# Side-chain swaps in a minibinder for release factor glutamine methyltransferase

The target is release factor glutamine methyltransferase from Buchnera aphidicola.

Target sequence: MNIITWLSYARKKLSNSLTAKLDSEVLLCFVLKISKKDLFYKNKKKIKIKYLLILNNFLFRRVLGEPIAYIIKKKEFWSLSLFVSSYVLIPRPETEILVEQVLLKVSSTKNSILELGTGSGAISLALASENSQLKIIGTDISLYALLIAKYNADKLNLNNVKFIYSNWFQNIPIKKFHIIVCNPPYLSRKDFKNSCSNISFEPYSALVSGNSGIECIEYIIKNSFQYFVSSGWLYIEHCYKQTKLVHNIFKNNFFINIVSVKDYSNRNRITYGYLNK

Starting binder: SHFARVMARQFELARELARAILDPGSTPEDVGDALDEFADFADDDPEDTDAERRRFFRTQKKIVRAMFTMLDEGETLADFDERLEAIREEADAE

All structures and binding outcomes here are computed rather than measured.

## Phe68Asp

In the starting design, our first parent, Phe68 sits on helix 3 and packs against the target's Leu146, Leu147, Lys150 and Phe163. The predicted binding call for Phe68Asp is a large loss.

Aspartate keeps only Lys150, which the binder's Asp72 now also leans on. Putting a short, charged side chain against hydrophobic residues probably costs more than the nearby lysine can repay.

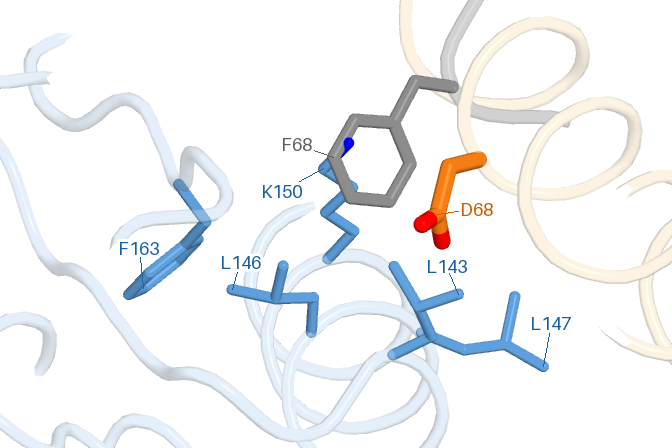
Phe68Asp, with the old side chain in gray, the new one in orange, and target residues Leu143, Leu146, Leu147, Lys150 and Phe163 in blue. Here and below, any dashes link polar atoms that lie close in one sampled model; the discussion ignores those that don't recur across predictions.

## Gly32Tyr

Gly32, on binder helix 2, just grazes the target's Lys73 and Phe83. If Gly32Tyr is applied, binding is expected to drop sharply.

This mutant cannot be placed reliably on the target, so there are no contacts to interpret. A large ring may simply not fit where glycine sits.

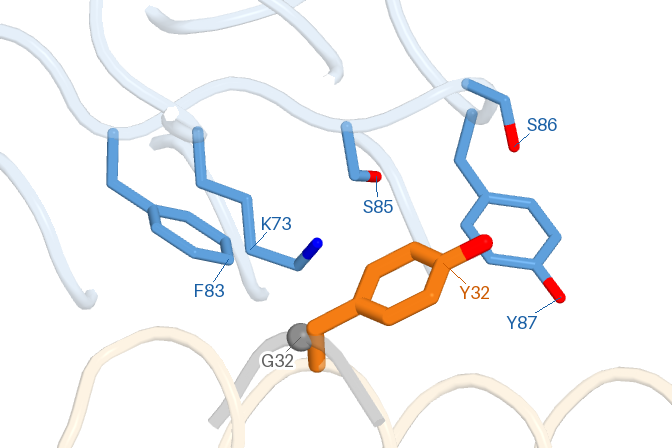
Gly32Tyr near target residues Lys73, Phe83 and Tyr87.

## Phe68Met

This swap puts methionine in place of the binder ring that touches target Leu146, Leu147, Lys150 and Phe163. The modelled Phe68Met complex is tighter than the parent's, and this mutant becomes the new parent.

Met68 keeps the leucines, while binder Val64 gains packing on target Leu147, and binder Asp72 on Lys150. A flexible hydrophobic chain may let the helix settle more comfortably than a rigid ring does.

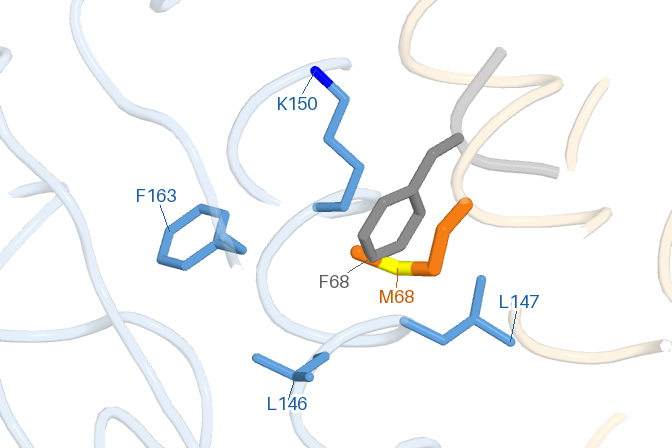
Phe68Met with the target's Leu146, Leu147, Lys150 and Phe163.

## Asp40Gln

Asp40, on binder helix 2, forms a hydrogen bond with Tyr87 in a target loop. In mutant Asp40Gln, predicted binding is preserved.

Glutamine only brushes the tyrosine, suggesting that the hydrogen bond adds little, perhaps because water can replace it. The parent keeps aspartate.

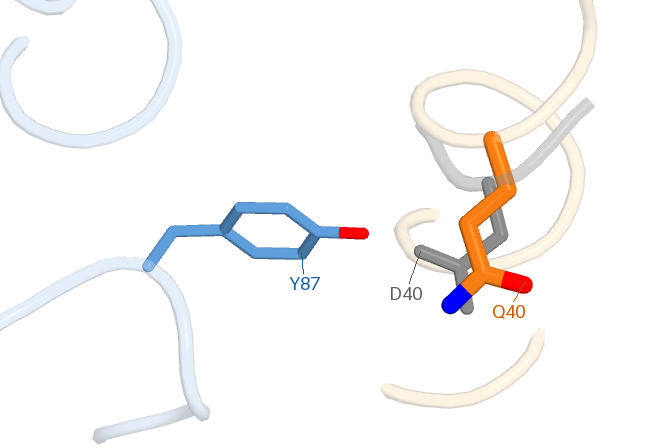
Asp40Gln beside target Tyr87.

## Val64Ile

Val64, on binder helix 3, rests against Leu143, Tyr144 and Leu147 of a target helix. The computed call for Val64Ile is essentially no change.

Isoleucine touches the same residues, and binder Leu35 picks up target Tyr144. The site seems to accommodate an extra carbon without rewarding it, and valine stays.

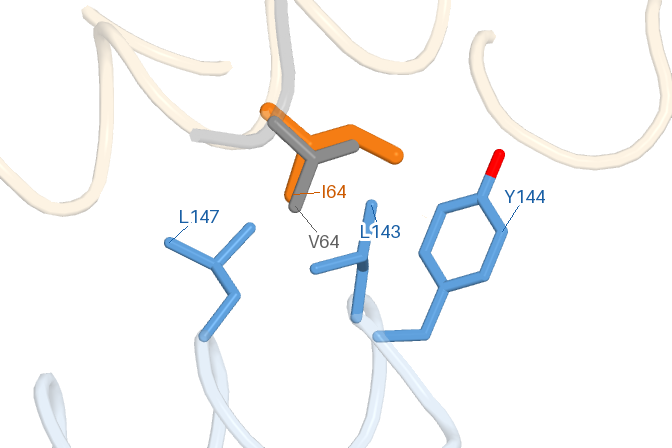
Val64Ile with target residues Leu143, Tyr144 and Leu147.

## Ile21Val

Ile21 reaches from binder helix 1 to the target's Leu147 and Tyr151. With Ile21Val applied, binding is predicted to go down.

Valine holds on to Tyr151 but loses Leu147. Both side chains are hydrophobic and similarly branched, so the shorter reach is the likely cause.

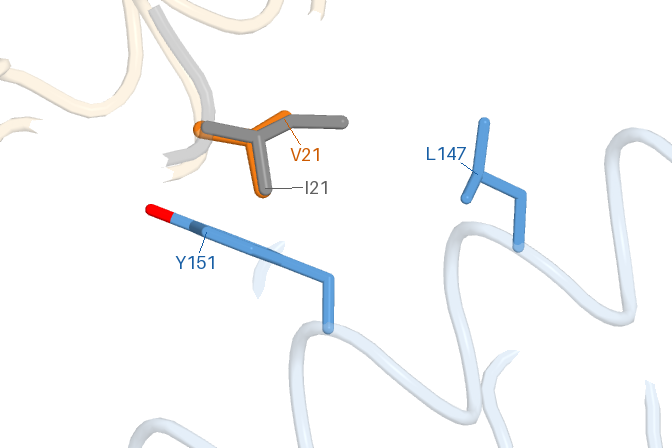
Ile21Val with target Leu147 and Tyr151.

## Ala51Glu

Ala51, on binder helix 3, makes no lasting contact with the target. The Ala51Glu mutant is modelled to bind about as tightly as the parent.

Glutamate also stays clear of the interface, which probably explains why its charge is tolerated. Binder Asp72 stops packing on target Lys150 at no evident cost. The swap is not carried forward.

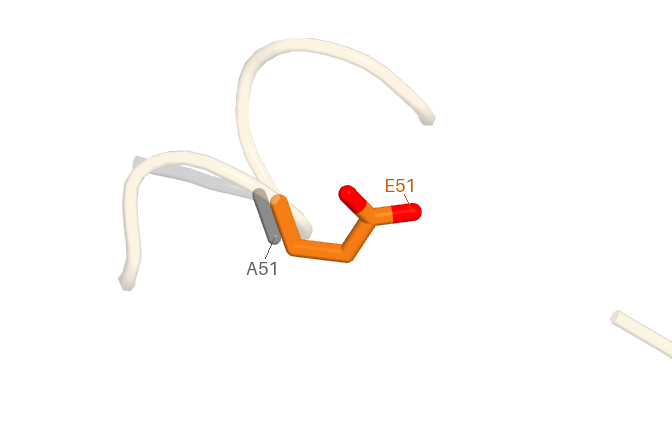
Ala51Glu, with no target residue near enough to be drawn.

## Leu35Ile

Leu35, on binder helix 2, nestles against the target's Phe83, Tyr87 and Ile148. In mutant Leu35Ile, predicted binding is greatly diminished.

Isoleucine keeps the aromatic partners but misses Ile148, and binder Glu29 loses target Phe30. Leucine and isoleucine are isomers, so shape is the likely issue: branching next to the backbone leaves less bulk at the tip to meet Ile148.

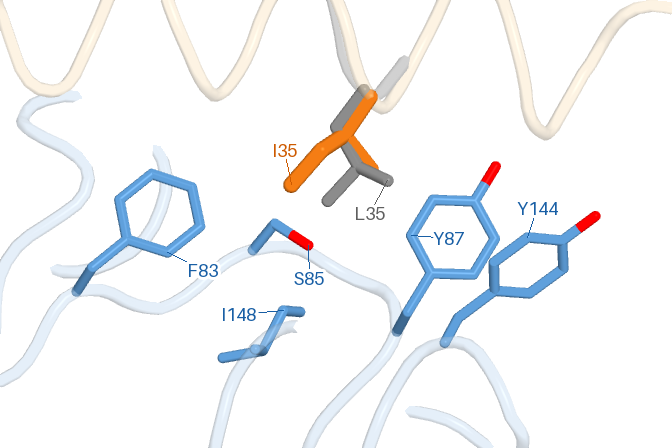
Leu35Ile among target residues Phe83, Tyr87, Tyr144 and Ile148.

## Leu17Phe

Leu17, on binder helix 1, makes only glancing contact with target Leu147. For Leu17Phe, the predicted call is a loss.

The ring does pack on Leu147, and binder Leu35 gains target Tyr144, but binder Ile21 loses its own hold on Leu147. The new contact appears to come at the expense of a better-placed neighbor.

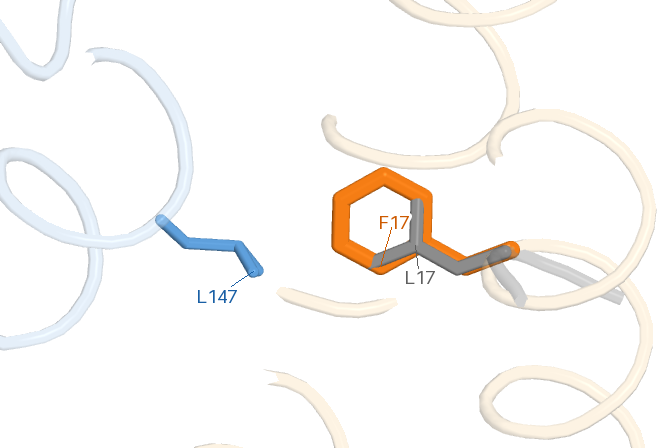
Leu17Phe beside target Leu147.

## Met68Gln

The parent's Met68 lies against target Leu146 and Leu147. If Met68Gln puts a polar chain of similar length there, binding is expected to fall.

Glutamine forms a hydrogen bond to the backbone of target Leu143 and packs on Leu147 and Lys150, but gives up Leu146. Together with the aspartate result, this suggests that hydrophobic coverage is worth more here than a polar interaction.

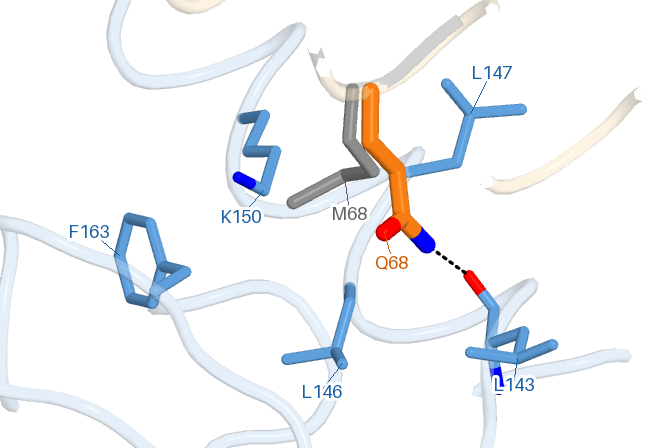
Met68Gln with target residues Leu143, Leu146, Leu147 and Lys150.

## Val64Trp

Here tryptophan replaces the binder valine that touches target Leu143, Tyr144 and Leu147. The modelled Val64Trp complex is far weaker than the parent's.

Tryptophan retains only Leu143. Along the same helix, binder Arg65 and Asp72 lose their packing on target Leu143 and Lys150, respectively. A site with room for isoleucine apparently cannot take this much bulk without disturbing the helix's fit.

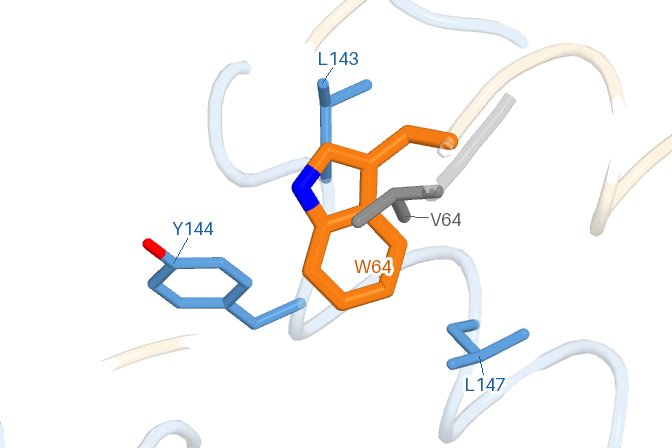
Val64Trp with the target's Leu143, Tyr144 and Leu147.

## Leu71Phe

Leu71, on binder helix 3, contacts the target's Lys150, Tyr151 and Asp154. Mutant Leu71Phe has diminished binding in the prediction.

Phenylalanine keeps those partners and adds target Leu147. However, binder Ile21 loses both Leu147 and Tyr151, and binder Asp72 no longer packs on Lys150. As with Leu17Phe, a bigger ring seems to crowd out Ile21.

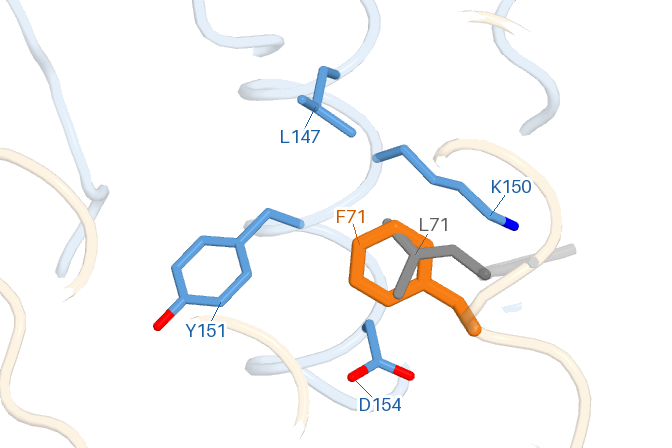
Leu71Phe with target residues Leu147, Lys150, Tyr151 and Asp154.

## Leu35His

Histidine now replaces the binder leucine that meets target Phe83, Tyr87 and Ile148. The computed binding call for Leu35His is a loss.

His35 packs on target Tyr87, Tyr144, Leu147 and Ile148 and hydrogen-bonds to the Tyr144 backbone, but leaves Phe83. Around it, binder Asp36, Phe38 and Asp40 gain contacts, while Ile21, Glu29 and Val64 lose some. A polar ring probably suits this hydrophobic patch poorly, though keeping Ile148 may explain why it fares less badly than isoleucine.

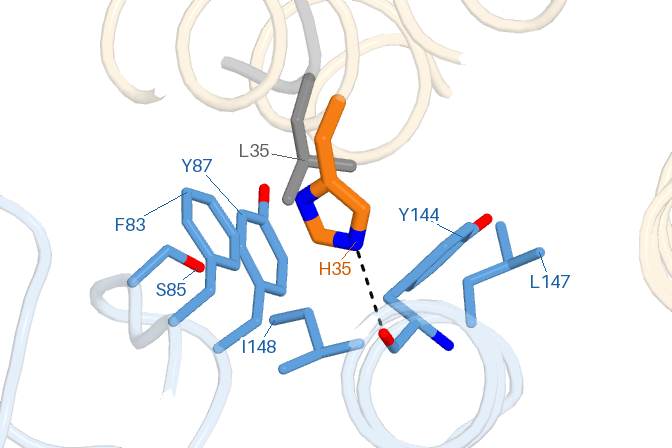
Leu35His among target residues Phe83, Tyr87, Tyr144, Leu147 and Ile148.

## Glu89Arg

Glu89 sits on binder helix 4 and has no consistent partner on the target. When Glu89Arg reverses its charge, predicted binding stays about flat.

Arginine finds no partner either, so the position probably matters little to the interface. The parent is unchanged.

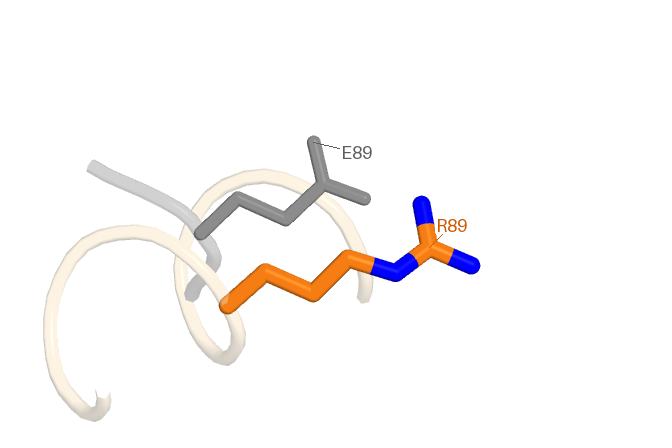
Glu89Arg, with no target residue within drawing range.

## Ala39Phe

Ala39, on binder helix 2, tucks against the target's Tyr87 and Tyr144. The Ala39Phe mutant is predicted to bind much less tightly than the parent.

Phenylalanine touches both tyrosines and adds target Leu147, while binder Phe38 loses Tyr144. Those changes alone hardly explain so large a drop. The ring may wedge into a gap sized for a methyl group.

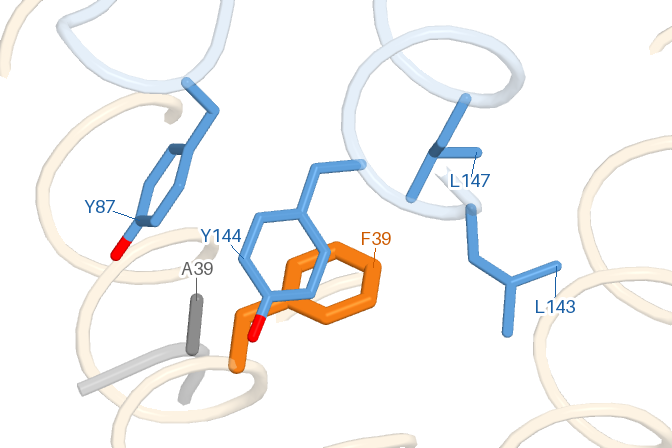
Ala39Phe with target residues Tyr87, Leu143, Tyr144 and Leu147.

## Pro28Phe

Pro28, near the start of binder helix 2, packs only on target Lys73 in the current parent. In mutant Pro28Phe, predicted binding is enhanced, and the swap is kept.

The ring retains Lys73 and spreads onto the target's strand residues Lys74, Ser81, Leu82 and Phe83, as well as Tyr151. Binder Leu35 also gains target Tyr144. Phenylalanine likely helps here by covering surface that proline leaves open, without displacing its neighbors.

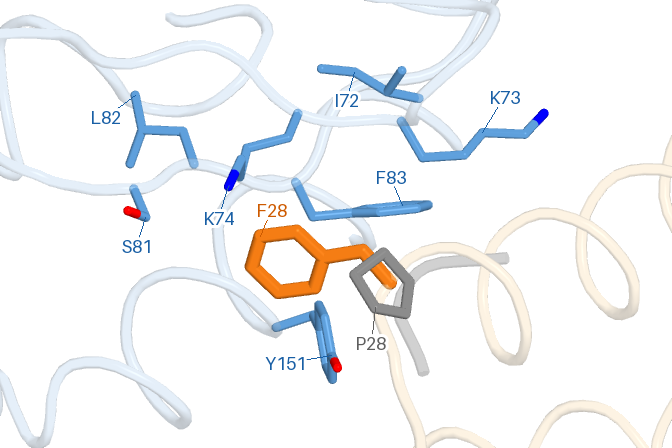
Pro28Phe with target residues Lys73, Lys74, Ser81, Leu82, Phe83 and Tyr151.

## What this target wants from a binder

The best design combines Phe68Met and Pro28Phe. It is predicted to bind far better than the starting design, with a confidently modelled interface.

Final binder: SHFARVMARQFELARELARAILDPGSTFEDVGDALDEFADFADDDPEDTDAERRRFFRTQKKIVRAMMTMLDEGETLADFDERLEAIREEADAE

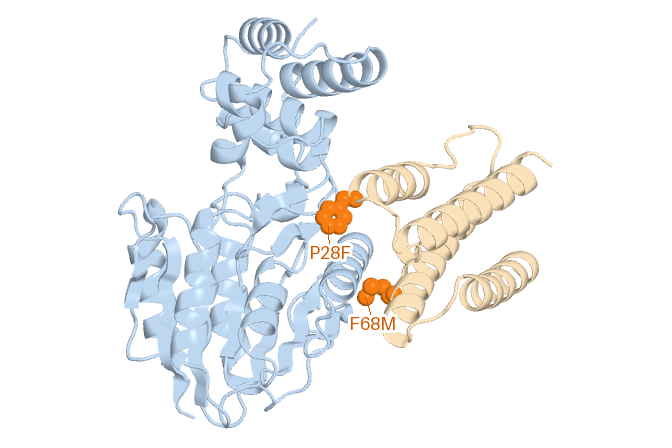
The whole final complex, with the target in pale blue, the binder in pale orange, and the side chains changed by Pro28Phe and Phe68Met as orange spheres.

The predictions favor a largely hydrophobic binder face covering the target helix that carries Leu143, Tyr144, Leu147 and Tyr151, and extending to Phe83 and Tyr87. On the binder, they favor an aromatic ring at 28 and flexible, nonpolar methionine at 68. Among the residues tried, leucine is best at 35, where it spans target Phe83 and Ile148, and isoleucine is best at 21, where it spans Leu147 and Tyr151.

Other binder positions call for restraint: glycine at 32, alanine at 39, valine or isoleucine at 64, and leucine at 17 and 71. The hydrogen bond from binder Asp40 appears dispensable, and the charge swaps at 51 and 89 make little difference.

The predictions argue against large rings at 17, 32, 39, 64 and 71, polar side chains at 35 and 68, branching next to the backbone at 35, and a shorter chain at 21. Several mutants with weaker predicted binding gain contacts at the swapped position, so judge a new side chain by what its neighbors keep as well as by what it touches.